# Reading a nanobody interface, mutation by mutation

The target is a carrier domain-containing protein: MATKTEQLRAWLTGLHQEPVTVDDETDLIESGLVTSLQFVQMVMEIERIHGTKLEPGVITIEKMRTVKAIEEAVFQPQPEAV

The starting nanobody is: QLQLQESGPGLVKPSETLSLTCTVSGGSVSEGLVFLGWIRQPPGKGLEWIGHILLNEITEYEPSLENRVTISVDTSKNQFSLKLSSVTAADTAVYYCAREAPSVGDYHRGQGTLVTVSS

In silico complex, binder last:
């Protein structure tokens, strides 16, 4: 029932013992929400939620830095503007 | 087959910066989810983790070294490097570069290079 983005947000908040808010623009790396090991775990969780392995070109800091970027790059990619 | 080779000066003066380069062949420093890192073994002691870098940006360092260490990647040369500032005799060790891909269980380590800190 939860969307793929909602599942990811729940996983991110579950990394911490106290309640945290992860909005679409929260910088997951600069904020300290994920360490380097947790970043690898996050990519694996995104693959599990999405149902397939990610292409290497998608696994970049720019595309993985925020929940919004992940949604656009993986869960709901947008067509290129004409 | 993937190989790692350390290079750099074998002798460094106290208070100066230790600088080493690891050249990767048979694979790319920018490919996949891999930790590129450095470890060392002081004479007569066990291996000590220095730190690593992921995706050319996300670094973690051994806390006791954190204020002296920098790890960086040069994708154009397929290399990554270690800089350790303000060295003392305690930094004399065999230094190894390493590449670890934990999602697939891959680990590669260079042959090691002795760096001696001495006047």

All structures and binding outcomes here come from computational predictions of the interface, not from measurements.

## 1. I58N

What is I58N, in CDR2 (numbering each chain sequentially), expected to do to binding? Probably diminish it. Neither this mutant nor the starting design has a reliable position on the target, so contacts cannot explain the difference. The start remains the template, the best design so far, on which each mutation is made.

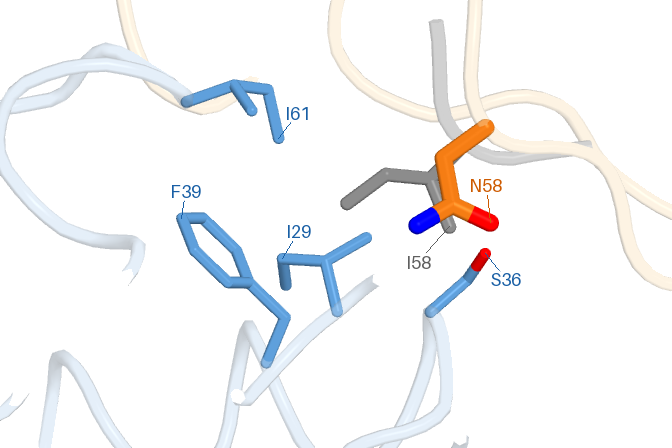
I58N with target I29, S36, F39 and I61, showing the old side chain in gray, the new one in orange and target residues in blue. Throughout, dashed lines are the polar contacts of just the one model drawn; the discussion ignores those that don't recur across predictions.

## 2. F35S

Which way does predicted affinity move with F35S, in CDR1? Downward. An aromatic ring gives way to a small polar group, but both complexes are too uncertain to tie the loss to a contact.

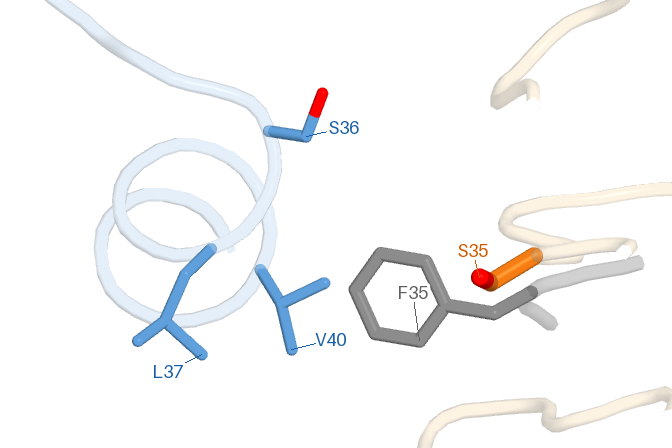
F35S with target S36, L37 and V40.

## 3. S103R

Is the CDR3 mutant S103R a poorer binder than the template? No, it is predicted to be a better one. The nanobody, previously hard to place, now docks convincingly. Its R103 forms a salt bridge with target E47, though it also lies near the positive charge of target K53. Arginine's reach and charge may provide an anchor that serine cannot. S103R joins the template.

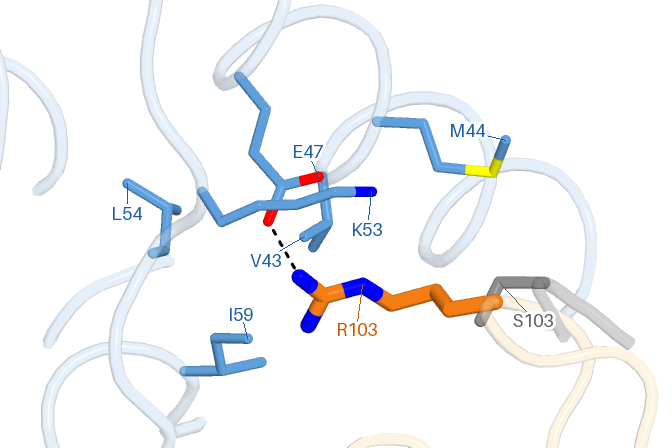
S103R with target V43, M44, E47, K53, L54 and I59.

## 4. L33Y

What is the expected outcome of L33Y, in CDR1? Probably weaker binding. Leucine and tyrosine both rest against target F39, V40, V43 and I59, but in the mutant, nanobody E60 no longer packs against target S36. The larger ring may nudge the nanobody out of its close fit.

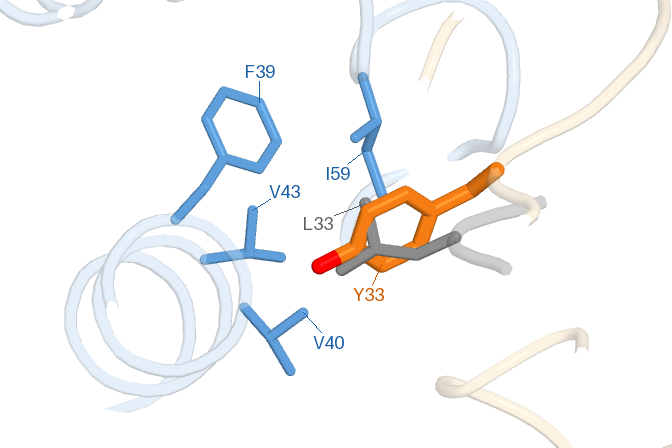
L33Y with target F39, V40, V43 and I59.

## 5. F35T

Where does F35T take the computed affinity? Sharply downward. In the template, F35 lies against S36 and V40 on a target helix, whereas the mutant has no dependable binding position. Threonine is probably too short to cover that surface.

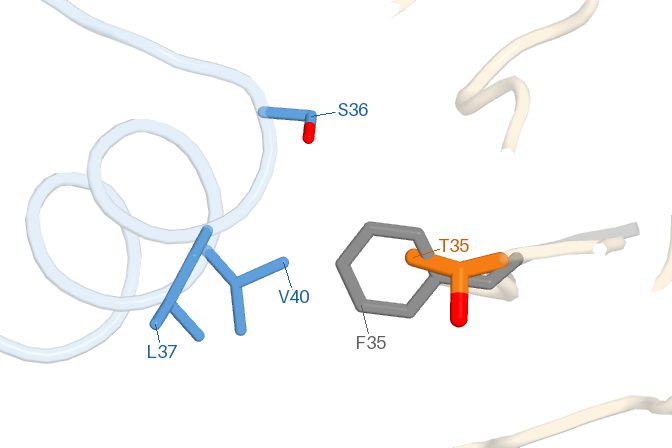
F35T with target S36, L37 and V40.

## 6. L54Q

Does L54Q, in CDR2, make a poorer binder than the template? Yes, a far poorer one is predicted. Nanobody L54 nestles against target S36, F39 and V40, and with glutamine the docking becomes uncertain. A polar amide seems ill suited to this largely hydrophobic patch.

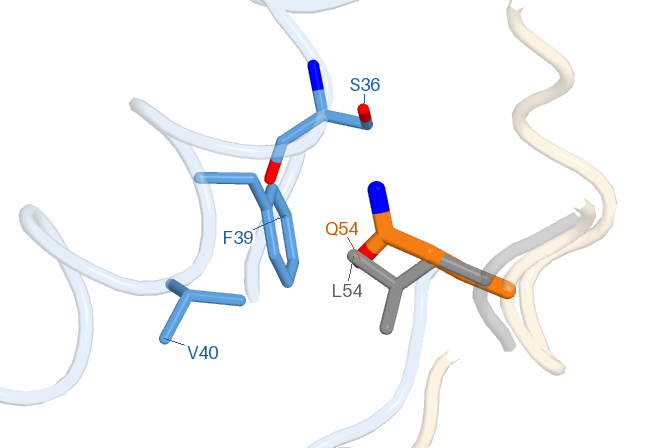
L54Q laid onto the template's pose, with target S36, F39 and V40.

## 7. R103E

What should we expect from R103E? Probably much weaker binding. Arginine pairs with target E47, while the glutamate mutant cannot be placed reliably. Repulsion from E47 is a plausible cause, as is the shorter side chain, and the nearby target K53 apparently offers no rescue.

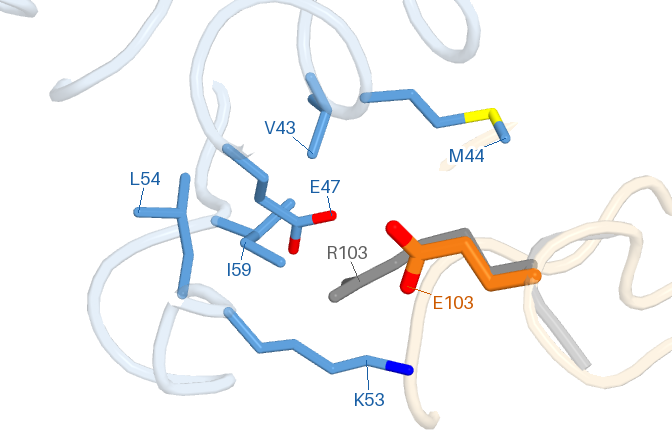
R103E with target V43, M44, E47, K53, L54 and I59.

## 8. L54D

In which direction does L54D move predicted affinity? Steeply downward. Leucine's fit against target S36, F39 and V40 again gives way to an uncertain complex. Burying a charge is costly, and since neutral glutamine also fares badly, this position probably needs a hydrophobic side chain.

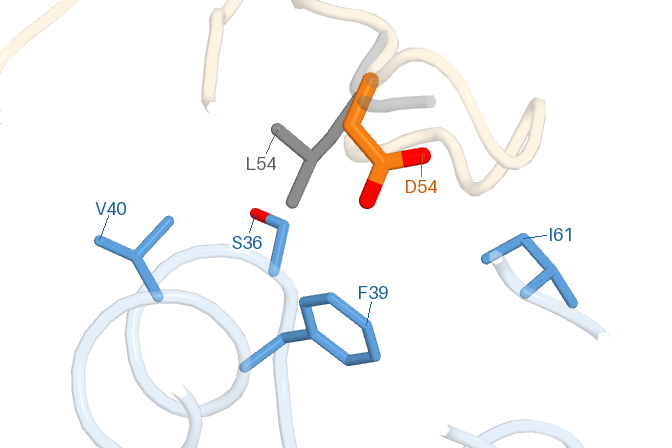
L54D laid onto the template's pose, with target S36, F39, V40 and I61.

## 9. L33T

Is the L33T mutant a poorer binder than the template? Yes, it is modelled as far poorer. Leucine reaches target F39, V40, V43 and I59, but threonine leaves no convincing arrangement. Taken with L33Y, this suggests a preference for a medium-sized, nonpolar residue.

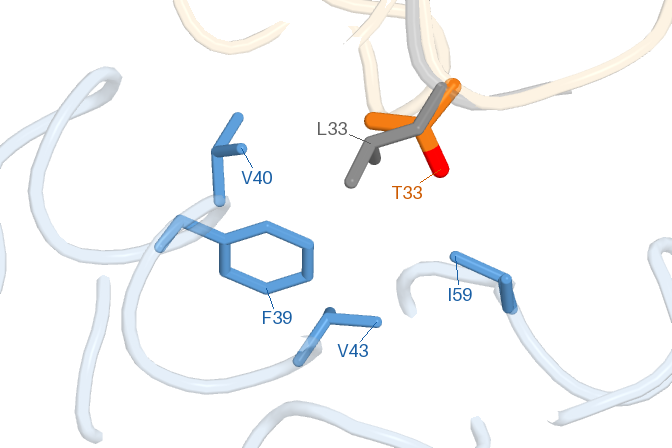
L33T laid onto the template's pose, with target F39, V40, V43 and I59.

## 10. E60N

How is E60N, in CDR2, expected to affect binding? It probably weakens it. Glutamate sits against target S36 and hydrogen-bonds to it, while asparagine only grazes it. The shorter, neutral side chain seems to lack the reach for that bond.

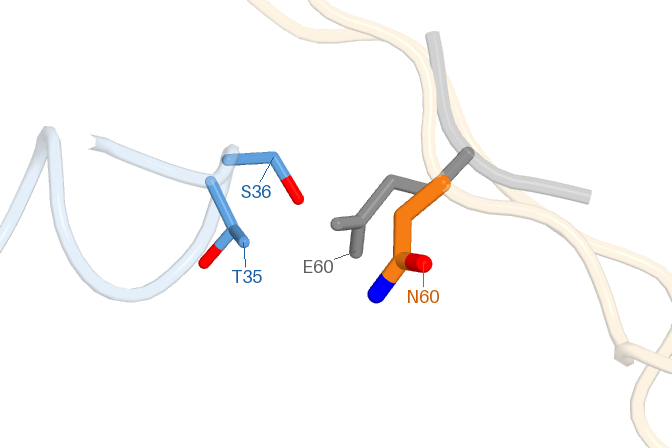
E60N with target T35 and S36.

## 11. H52L

Which way does modelled affinity go with H52L, also in CDR2? Down. Histidine hydrogen-bonds to target S36, whereas leucine, whose side chain cannot form such bonds, hardly meets it. Nanobody E60 also loses its packing against that serine. This spot appears to call for a polar partner.

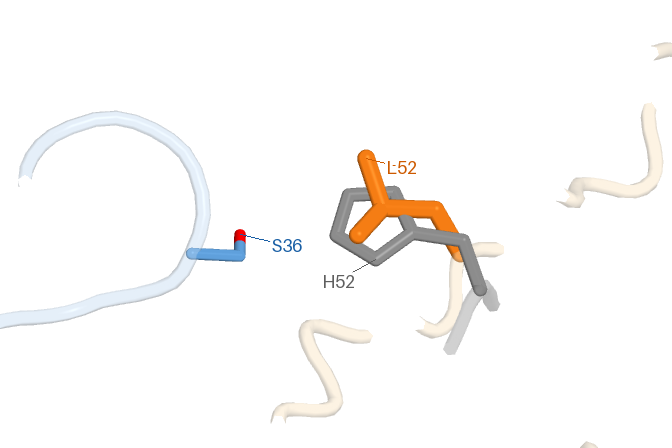
H52L with target S36.

## 12. A101D

Does A101D, in CDR3, give a poorer binder than the template? No, the prediction is for a better one. Neither alanine nor aspartate keeps in contact with the target, so direct contacts do not explain the gain. Nearby, nanobody R103 now leans on target V40, giving up both its salt bridge with target E47 and its closeness to the like-charged target K53.

Aspartate may act indirectly by repositioning the loop, and the salt bridge is evidently dispensable in this setting. The template now carries A101D and S103R.

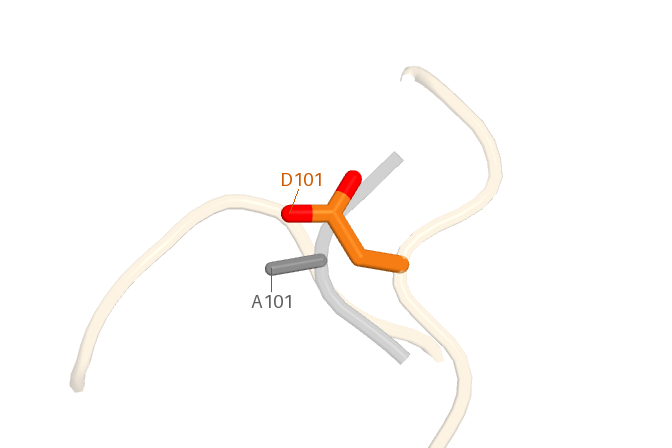
A101D, with no target residue close enough to be drawn.

## 13. L55F

What is the expected effect of L55F, in CDR2? Probably greatly diminished binding. Leucine touches target F39 and I61. Phenylalanine keeps these and adds target I59 and T60, but nanobody E57 loses contact with target I61. The ring may crowd its neighbors, although the contacts alone hardly account for so large a drop.

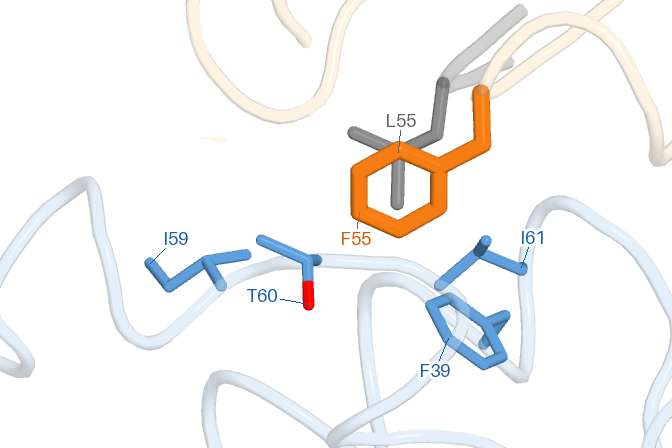
L55F with target F39, I59, T60 and I61.

## 14. F35M

Where does predicted affinity head with F35M? Downward. Phenylalanine covers target S36, L37 and V40 in this template, and methionine lets go of V40. Since serine and threonine also lose out on earlier templates, the broad, rigid ring probably matters beyond simple hydrophobicity.

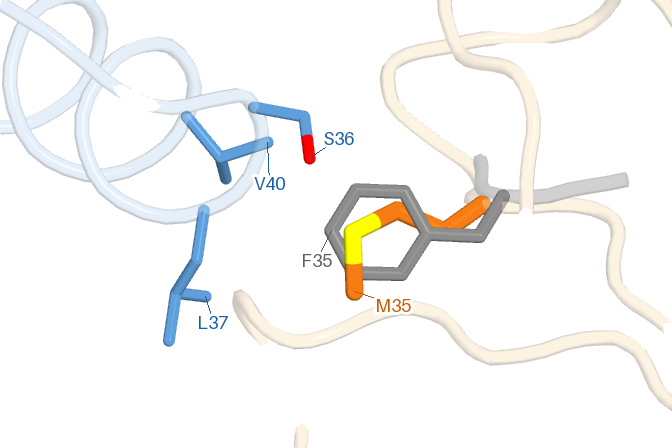
F35M with target S36, L37 and V40.

## 15. I58F

Is the I58F mutant a poorer binder than the template? No, it is computed to bind better. Phenylalanine keeps isoleucine's contacts with target I29, S36, F39 and I61 and extends to T35 in a target loop. Nanobody L55 also gains contact with target T60. This site seems to have room for a larger hydrophobic group, which fits the poorer showing of the small, polar asparagine. I58F enters the template.

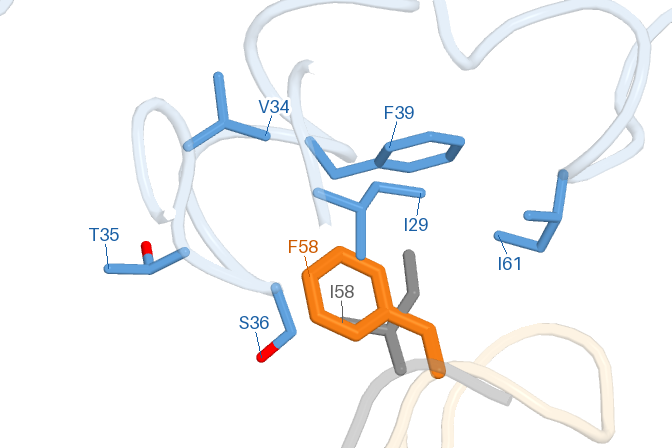
I58F with target I29, V34, T35, S36, F39 and I61.

## 16. P102T

What binding outcome is expected for P102T, in CDR3? Probably a decline. Proline presses against target L37 and V40, while threonine merely brushes V40. Proline's ring may both supply a nonpolar surface and hold the loop in shape.

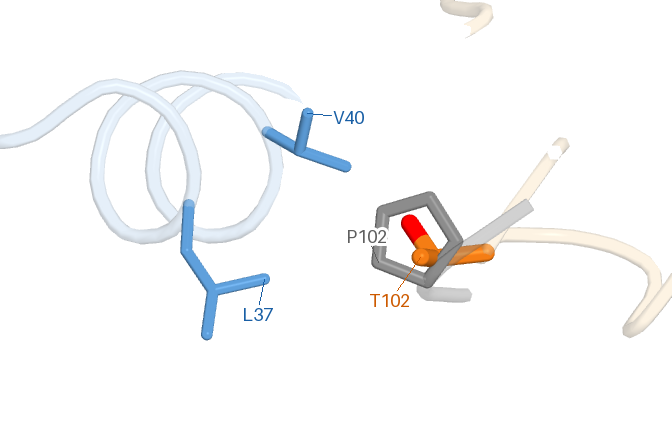
P102T with target L37 and V40.

## 17. E60N

Which way does predicted affinity move with E60N, now that the template includes A101D and I58F? Far downward. Here glutamate lies against target S36 and hydrogen-bonds to its backbone as well as its side chain, while asparagine scarcely reaches it. The backbone bond may be why the same mutation costs more than before.

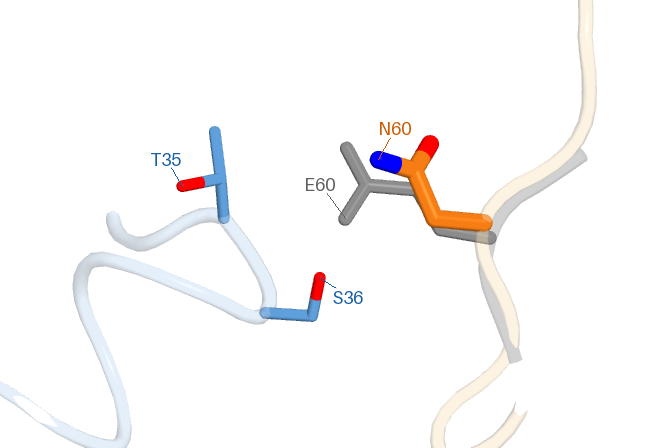
E60N on the updated template, with target T35 and S36.

## What the predictions favor

The best design is mutant 15, which combines I58F, A101D and S103R. It is predicted to bind far better than the start, and its interface is modelled with confidence.

Its sequence is: QLQLQESGPGLVKPSETLSLTCTVSGGSVSEGLVFLGWIRQPPGKGLEWIGHILLNEFTEYEPSLENRVTISVDTSKNQFSLKLSSVTAADTAVYYCAREDPRVGDYHRGQGTLVTVSS

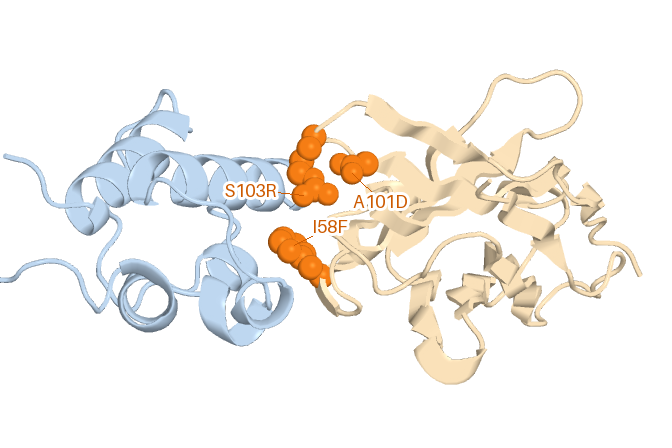
The whole final complex, with the target in pale blue, the nanobody in pale orange and the I58F, A101D and S103R side chains as orange spheres.

The predictions favor a close hydrophobic fit over the target's helical surface around F39, V40 and I61. On the nanobody, that means leucines at 33, 54 and 55, phenylalanines at 35 and 58, and proline at 102. Target S36 is best met by polar partners, with nanobody H52 and E60 supplying hydrogen bonds.

In CDR3, the predictions favor arginine at 103, which ends up lying against target V40 and M44, and aspartate at 101, whose benefit appears indirect.

They argue against small or polar replacements at the hydrophobic positions, a negative charge at 103, and losing the hydrogen bonds to target S36. Extra bulk needs judging site by site: an aromatic ring improves predicted binding at 58, but the rings tried at 33 and 55 reduce it.